# A nanobody against a putative phage abortive infection protein

The starting design is a nanobody that sits across a largely hydrophobic patch on a putative phage abortive infection protein from Enterobacteriaceae. All structures and binding effects described here are computed estimates, untested by experiment.

Target: MNREQKLSHYYRFVYNLLKFIDGSNLSDVHKKKYVNILRAQLSDYELLMLFYNGQSPKGKKFIFYFEKYSLLDNLPVNKLIFKIHVVFCEKSAWGDNDEALRYFPQTD

Starting nanobody: QVQLVESGGGLVQPGGRLRLSCAASGFLGGIKIIQWYRQSPGTERELVAAISVRTDSTDYGDSVKGRFTISRDNAKTTVYLEMNSLKPEDTATYYCSALTRYGDYWGRGTQVTVSS

Co-folded model of the target and the binder:
């Protein structure tokens, strides 16, 4: 199994964990807590790879969770290929990421 | 549901100028970013320039920064790539793409050849 196949299985595993937490009977506060624990296990590089994987047909399902749980809050914008790629996800994905928020209209 | 048509490619001498156009039609309200890519045979596609539809913010690849300019018309239906100081290494098929929440859309490409 090559690196791309191993990464594809890894992304599917992460997605299924997010789906399991999100679909549980937990309160929204507890769902966010467990999603944040999962987020803490991801390096900046892994989160960057998930972000760009979200631009593919197989990875676009991650966008829902990025936006619901503000998973890109701490993603370093200077590591993006183009900084304007921040607008691929809605503002909510970025939480309090001040650098990313500069690319969204102030009246929005 | 978005259609993109590139035009304006051609043969040009080094140091020359070209203006590429990407005409968009269909449902345009979902577009977030319009980008230009280029690809030479045997290479991976290279991201050249991008423009945010919502803010008109722009970004450029290092190899073209200062030489190329991406812009949109007032009707917001056409995106341009102004290419100045062209070099032989700019020779490629240039594609525009529109990134939306539901997928990306690609044009068929237009050939740019920079040669003496």
């Amino acid at each position: 199994m090559n690196r791309e196949q191993k990464l594809s299985h890894y992304y599917r595993f992460v997605y299924n964990l997010l789906k399991f937490i999100d679909g549980s009977n937990l309160s929204d506060v507890h769902k966010k807590k467990y999603v944040n624990i999962l987020r803490a296990q991801l390096s900046d590089y892994e989160l960057l790879m998930l972000f760009y994987n979200g631009q593919s047909p197989k990875g676009k399902k991650f966008i829902f969770y990025f936006e619901k749980y503000s998973l890109l809050d701490n993603l370093p914008v200077n590591k993006l290929i183009f900084k304007i790629h921040v607008v691929f996800c809605e503002k909510s994905a970025w939480g309090d990421n001040d650098e990313a928020l500069r690319y969204f209209p102030q009246t929005d | 549901q978005v259609q993109l048509v590139e035009s304006g490619g051609g043969l040009v001498q080094p140091g020359g100028r070209l203006r590429l156009s990407c005409a968009a039609s269909g449902f345009l309200g979902g577009i977030k970013i319009i980008q230009w890519y280029r690809q030479s045979p045997g290479t991976e596609r290279e991201l050249v320039a991008a423009i945010s539809v919502r803010t008109d913010s722009t970004d450029y690849g290092d190899s073209v920064k200062g030489r190329f300019t991406i812009s949109r018309d007032n009707a917001k239906t056409t995106v341009y790539l102004e290419m100045n100081s062209l070099k032989p290494e700019d020779t490629a098929t240039y594609y525009c793409s529109a990134l939306t929440r539901y997928g990306d859309y690609w044009g068929r490409g237009t050939q740019v050849t920079v040669s003496s």

Numbering is sequential along each chain rather than by an antibody scheme. Nanobody I33, L47, A50, D59 and L99 together cover target F82, I84, H85, V87 and F88. Binder Q35 hydrogen-bonds to target H85, while binder K32, R54 and R101 form salt bridges with target E90, D108 and E67, respectively. Every mutation is in the nanobody, and each variant is made from and compared with the parent, the best design so far.

## Contacts along target F82 to F88

D59L gives a predicted loss. In CDR2, D59 lies against target F82 and hydrogen-bonds to the backbone of target K83 and I84. Leucine's side chain cannot make such bonds, which may explain why the variant has no reliable pose.

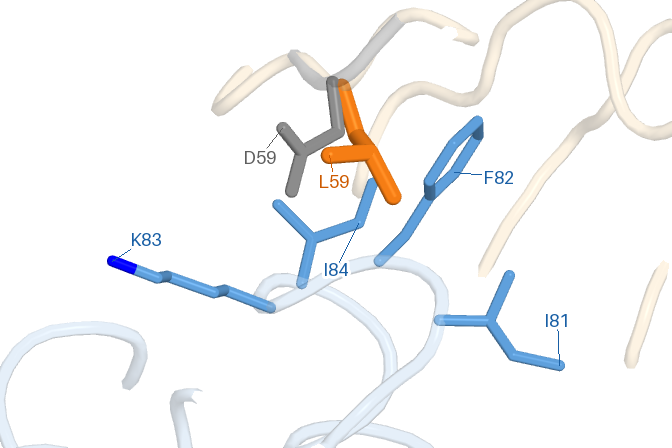
D59L overlaid on the parent's pose near target I81 to I84, with the old side chain gray, the new one orange and target residues blue. Each close-up shows one of several predicted models, with close polar atoms joined by dashes; the discussion ignores those that don't recur across predictions.

With L99V, computed binding goes up, and this variant becomes the parent. The shorter CDR3 side chain still rests on target F88, while binder I33 loses contact with target H85. Valine may fit the ring more comfortably, but the contacts offer no clear explanation.

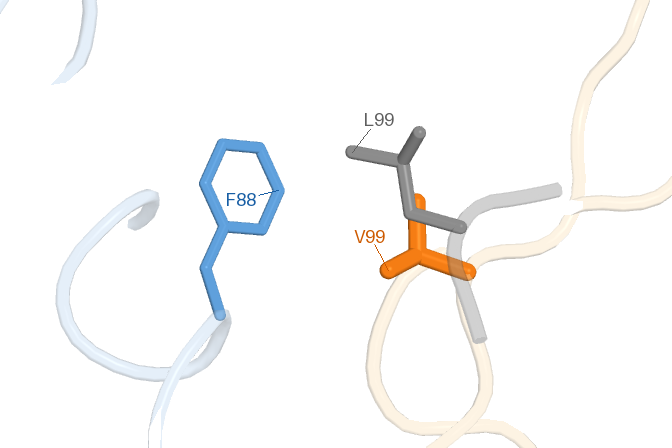
L99V beside target F88.

I51Y with S57T makes a poorer predicted binder. Both CDR2 positions only graze target I84, before and after. Binder T55 gains packing on target Y103 and F104, but K32 leaves target V87 and D59 loses its bond to the target I84 backbone, suggesting an unfavorable shift.

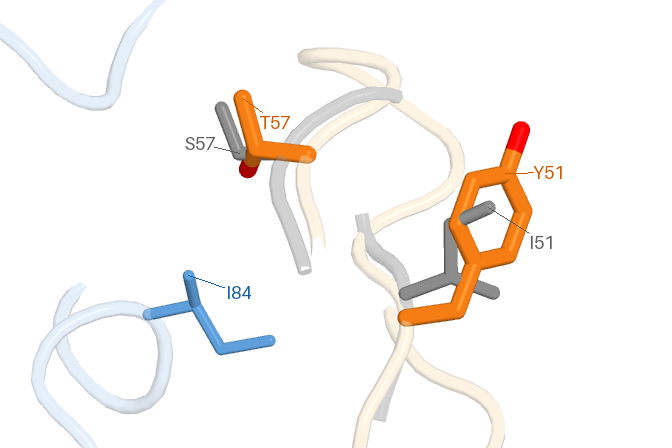
S57T and I51Y near target I84.

## CDR1 and its CDR2 neighbors

Predicted affinity falls sharply with K32T and D59R, and no dependable pose emerges. Threonine cannot reproduce the K32 salt bridge to target E90, and arginine puts a long hydrogen-bond donor where aspartate met the target backbone. Either could be responsible.

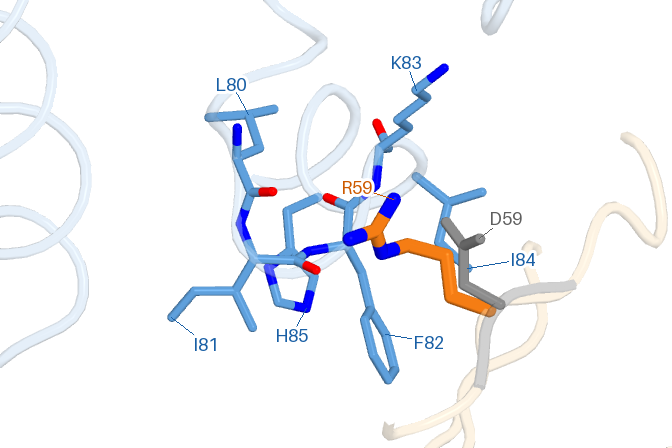
D59R overlaid on the parent's pose near target L80 to H85.

I33S, Q35R and A50G together bring a large predicted loss and an uncertain pose. In the parent, I33 covers target I84, V87 and F88, Q35 bonds to target H85, and A50 touches target F82 and I84. Stripping nonpolar surface while adding a bulky charge probably suits this patch poorly.

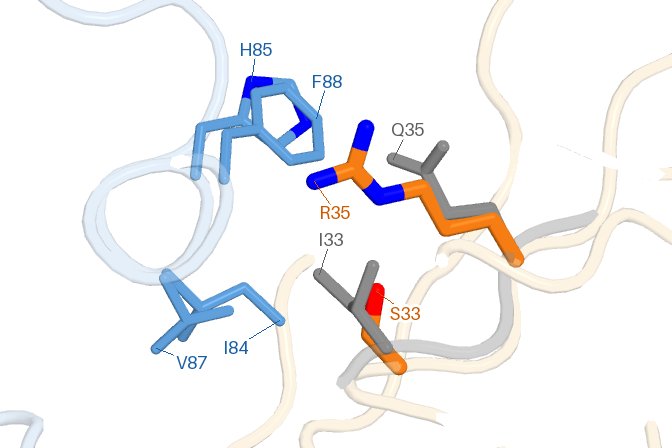
I33S and Q35R overlaid on the parent's pose near target I84, H85, V87 and F88.

I33G alone sends computed binding far down, again without a reliable pose. Glycine leaves no side chain to cover target I84, V87 and F88, and may also loosen CDR1.

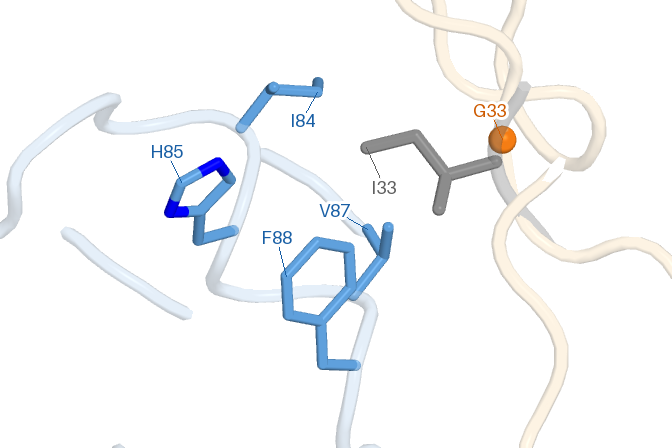
I33G beside target I84, H85, V87 and F88.

T55S with S57R leaves predicted affinity about level, so the parent stays. Binder position 55 still only brushes target Y103, while R57 now packs on that ring, where serine merely grazed target I84. Binder I33 regains target H85 and K32 loses target V87, so the changes may offset each other.

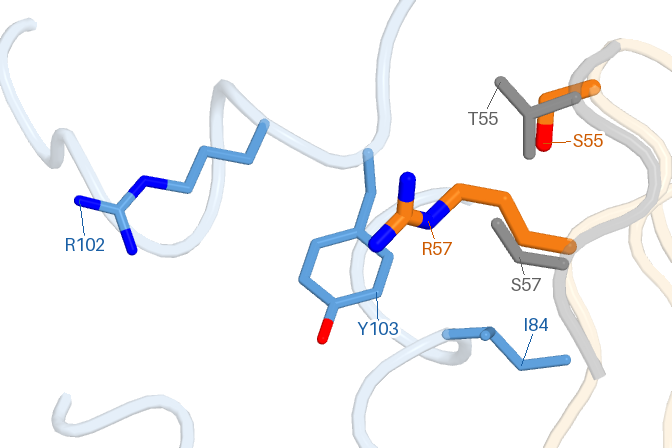
S57R and T55S near target I84, R102 and Y103.

I33F is a poorer predicted binder, and its placement is uncertain. Phenylalanine is hydrophobic like isoleucine, but its ring may be too large for the space beside target I84, V87 and F88. Taken with I33G, this suggests that size matters in both directions.

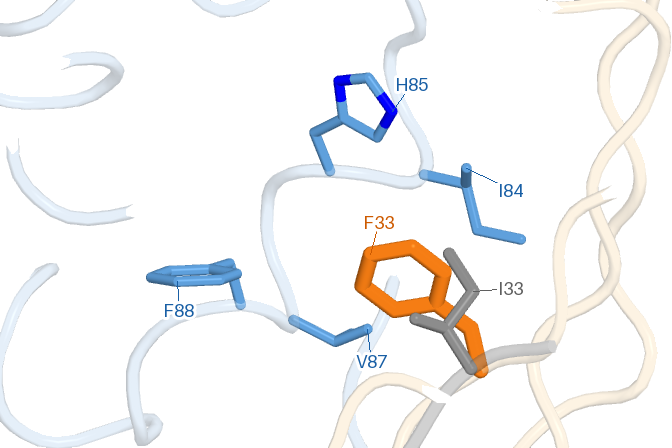
I33F beside target I84, H85, V87 and F88.

## The CDR2 and CDR3 rims

R54L with Y102D yields a large predicted gain, and both carry forward. In the parent, binder R54 pairs with target E90 and touches target P105; leucine gives up the salt bridge and packs on target V87 and P105. Binder D102 makes a backbone hydrogen bond to target K60, where tyrosine had no steady contact. Binder I33 and T55 also pick up target H85 and F104, respectively. Nonpolar packing and an acid near a lysine are both plausible benefits, but their shares cannot be separated.

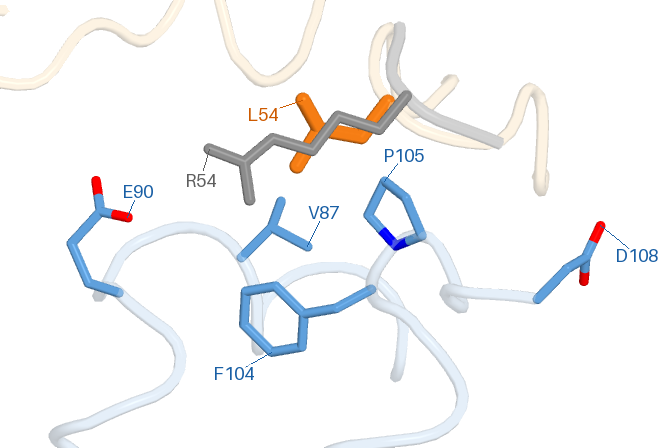
R54L amid target V87, E90, F104, P105 and D108.

Computed binding goes down with R101S and D104Y in CDR3. Serine loses the salt bridge to target E67 and only skims target K60. Tyrosine packs on target Q55, which aspartate hardly reached, but that apparently fails to compensate.

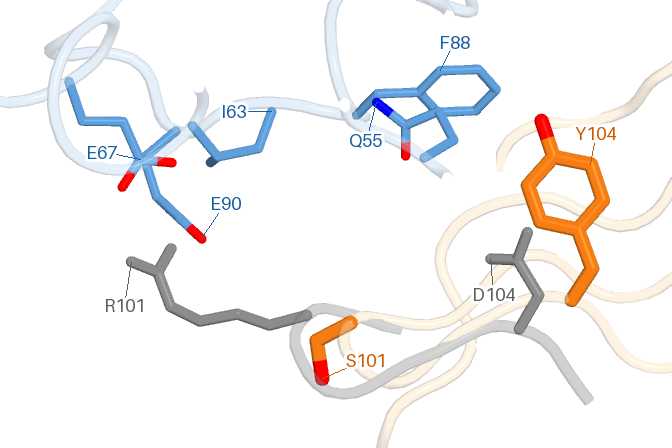
R101S and D104Y with target Q55, I63, E67, F88 and E90.

T58S makes little predicted difference and is not kept. Either side chain lies at the fringe of target I84, so the lost methyl group probably matters little. Binder K32 gains a hydrogen bond to the target F88 backbone, without evident benefit.

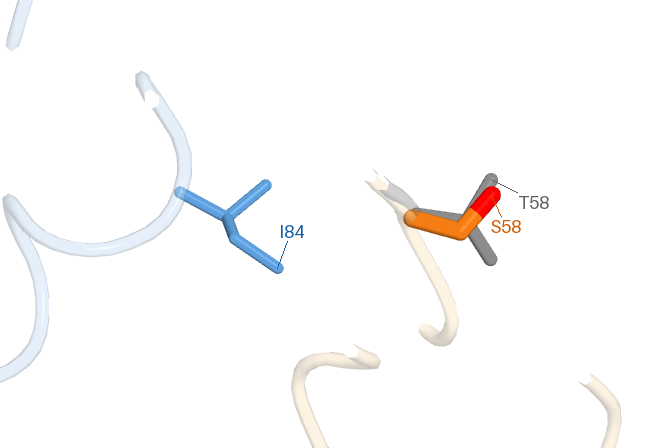
T58S near target I84.

## Around target F82 and I84

T58V with D59W produces a large predicted loss and no trustworthy pose. Binder position 58 is peripheral, so suspicion falls on tryptophan, which is bulky and lacks the carboxylate that suits the target K83 and I84 backbone. The pairing leaves this unproven.

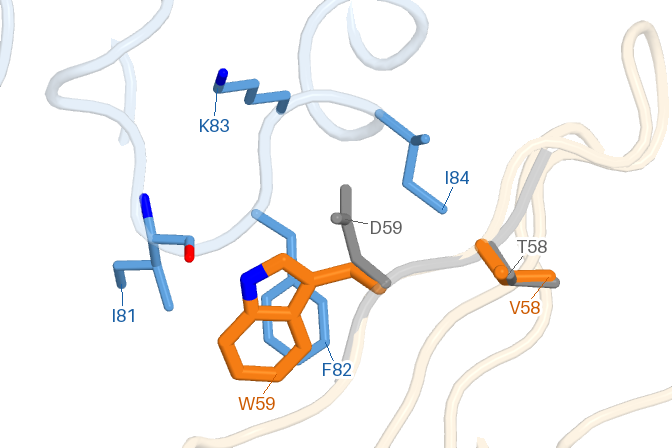
D59W and T58V overlaid on the parent's pose near target I81 to I84.

Predicted affinity falls with D59A, V99I and G103S. Alanine keeps the packing on target F82 and I84 but loses the backbone bonds, and binder A50 slips off target I84. Binder I99 still meets target F88, and S103, like glycine, scarcely reaches target K60. The missing bonds are a likely contributor.

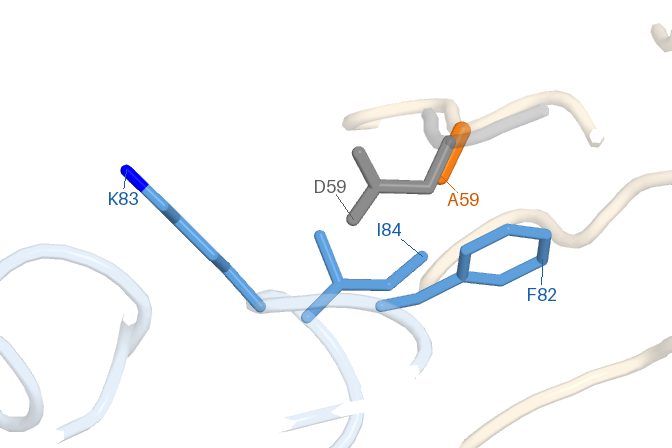
D59A beside target F82, K83 and I84.

A50E with L54I is a much poorer predicted binder, with no settled pose. Glutamate brings a charge to where alanine touched target F82 and I84, which is probably costly. Isoleucine's different branching could also disturb the fit of leucine on target V87 and P105.

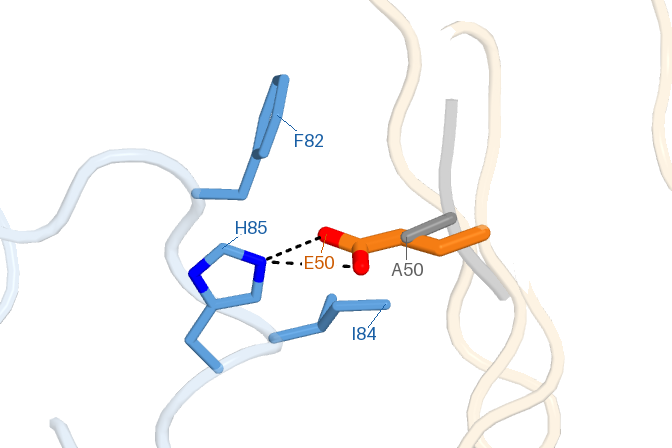
A50E beside target F82, I84 and H85.

K32R with A50L also brings a large predicted loss. Arginine keeps lysine's contacts with target V87 and E90, and leucine still packs on target F82 and I84. However, binder I33 and Q35 both lose target H85, and D59 loses its bond to the target K83 backbone. The larger residue at position 50 may prop the surfaces apart.

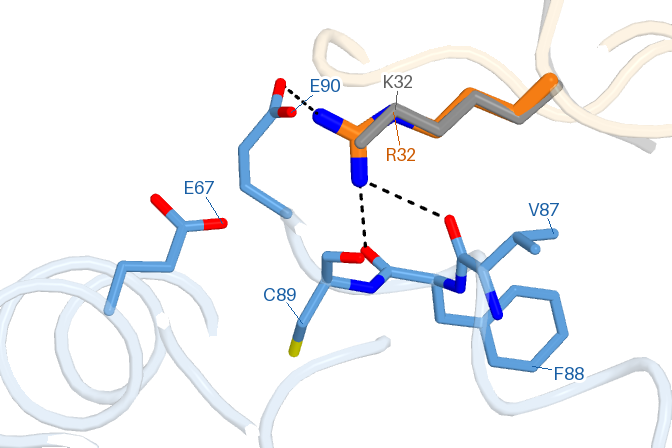
K32R with target E67 and V87 to E90.

D59S lowers computed binding. Serine retains the packing on target F82 and I84 but makes neither backbone hydrogen bond. As a single mutation, it supports the inference that aspartate's reach and hydrogen-bond acceptors matter here beyond simple contact.

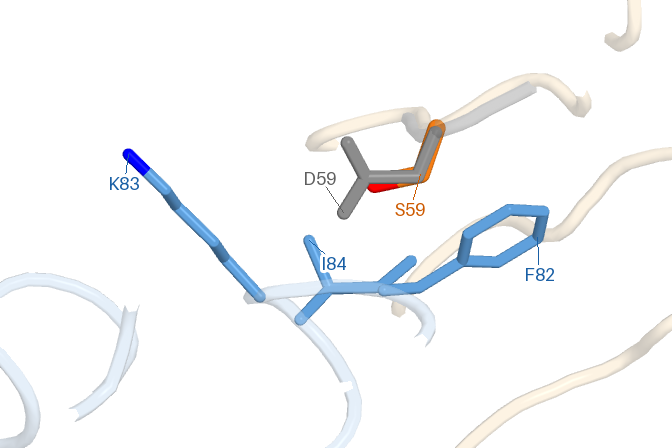
D59S beside target F82, K83 and I84.

## Where CDR1 and CDR3 meet the target

With K32G, Q35P and R101Y, predicted affinity drops steeply and the pose becomes unreliable. The mutations remove the side chains that paired with target E90, H85 and E67, respectively. Proline may also distort the nanobody's strand, so no single cause stands out.

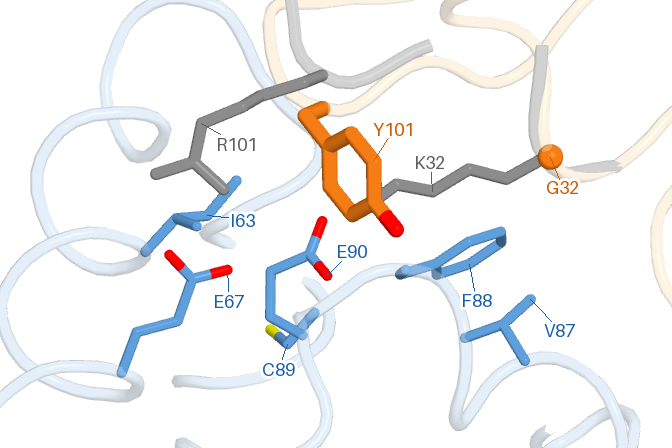
R101Y and K32G overlaid on the parent's pose near target I63, E67 and V87 to E90.

K32R, I33V and G103L give a predicted gain and are all kept. Arginine retains the contacts with target V87 and E90 and adds a hydrogen bond to the V87 backbone. Of isoleucine's contacts with target I84, H85, V87 and F88, valine keeps only F88. Binder L103 packs on target P57, whereas glycine only grazed target K60. Binder L54 now reaches target F104, and target K60 gains a backbone hydrogen bond from binder T100 and a salt bridge with binder D104. No mutation can be credited alone, but the presence of K32R here points toward A50L as the earlier liability.

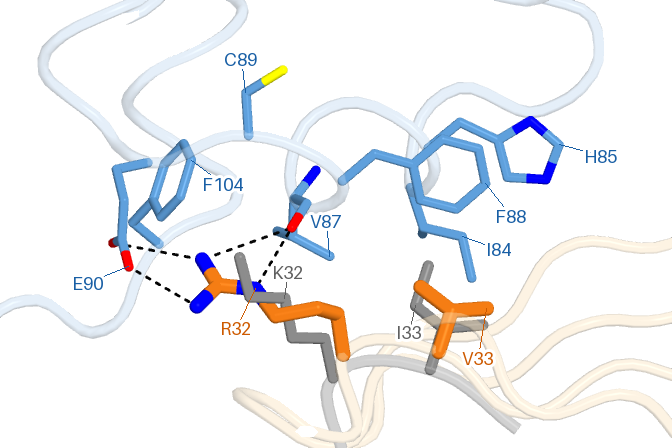
K32R and I33V with target I84, H85, V87 to E90 and F104.

## What the target wants

The best design carries K32R, I33V, R54L, L99V, Y102D and G103L. It is a far better predicted binder than the start, with a confidently modeled interface.

Final nanobody: QVQLVESGGGLVQPGGRLRLSCAASGFLGGIRVIQWYRQSPGTERELVAAISVLTDSTDYGDSVKGRFTISRDNAKTTVYLEMNSLKPEDTATYYCSAVTRDLDYWGRGTQVTVSS

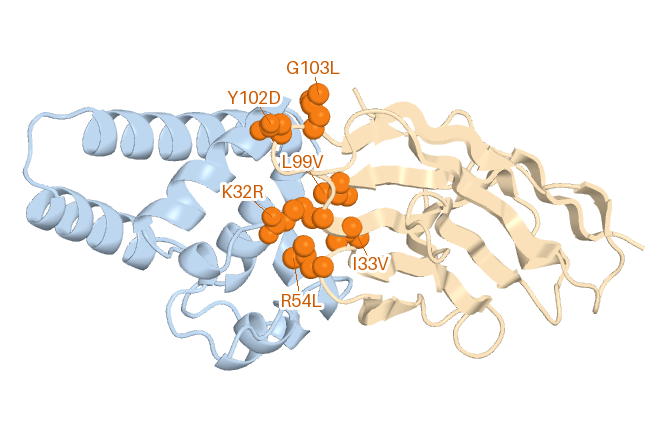
The final complex, with the target pale blue, the nanobody pale orange and side chains that differ from the start as orange spheres.

The predictions favor closely fitted nonpolar side chains over the target's hydrophobic patch. Binder L47 and a small A50 cover target F82, with A50 also touching I84. Valine at binder position 99 and valine or isoleucine at 33 meet target F88. Leucines at binder positions 54 and 103 extend the packing to target P105 and P57, though both arrive with other mutations.

Around this core, the predictions favor specific polar partners in the binder: aspartate at 59 for the target K83 and I84 backbone, glutamine at 35 for H85, arginine or lysine at 32 for E90, and arginine at 101 for E67. The CDR3 backbone and binder D104 engage target K60.

The predictions argue against replacing binder D59, emptying position 33 or giving it an aromatic ring, and, less directly, placing bulk or charge at 50. Changes at binder positions 55, 57 and 58 can be tolerated but bring no predicted gain.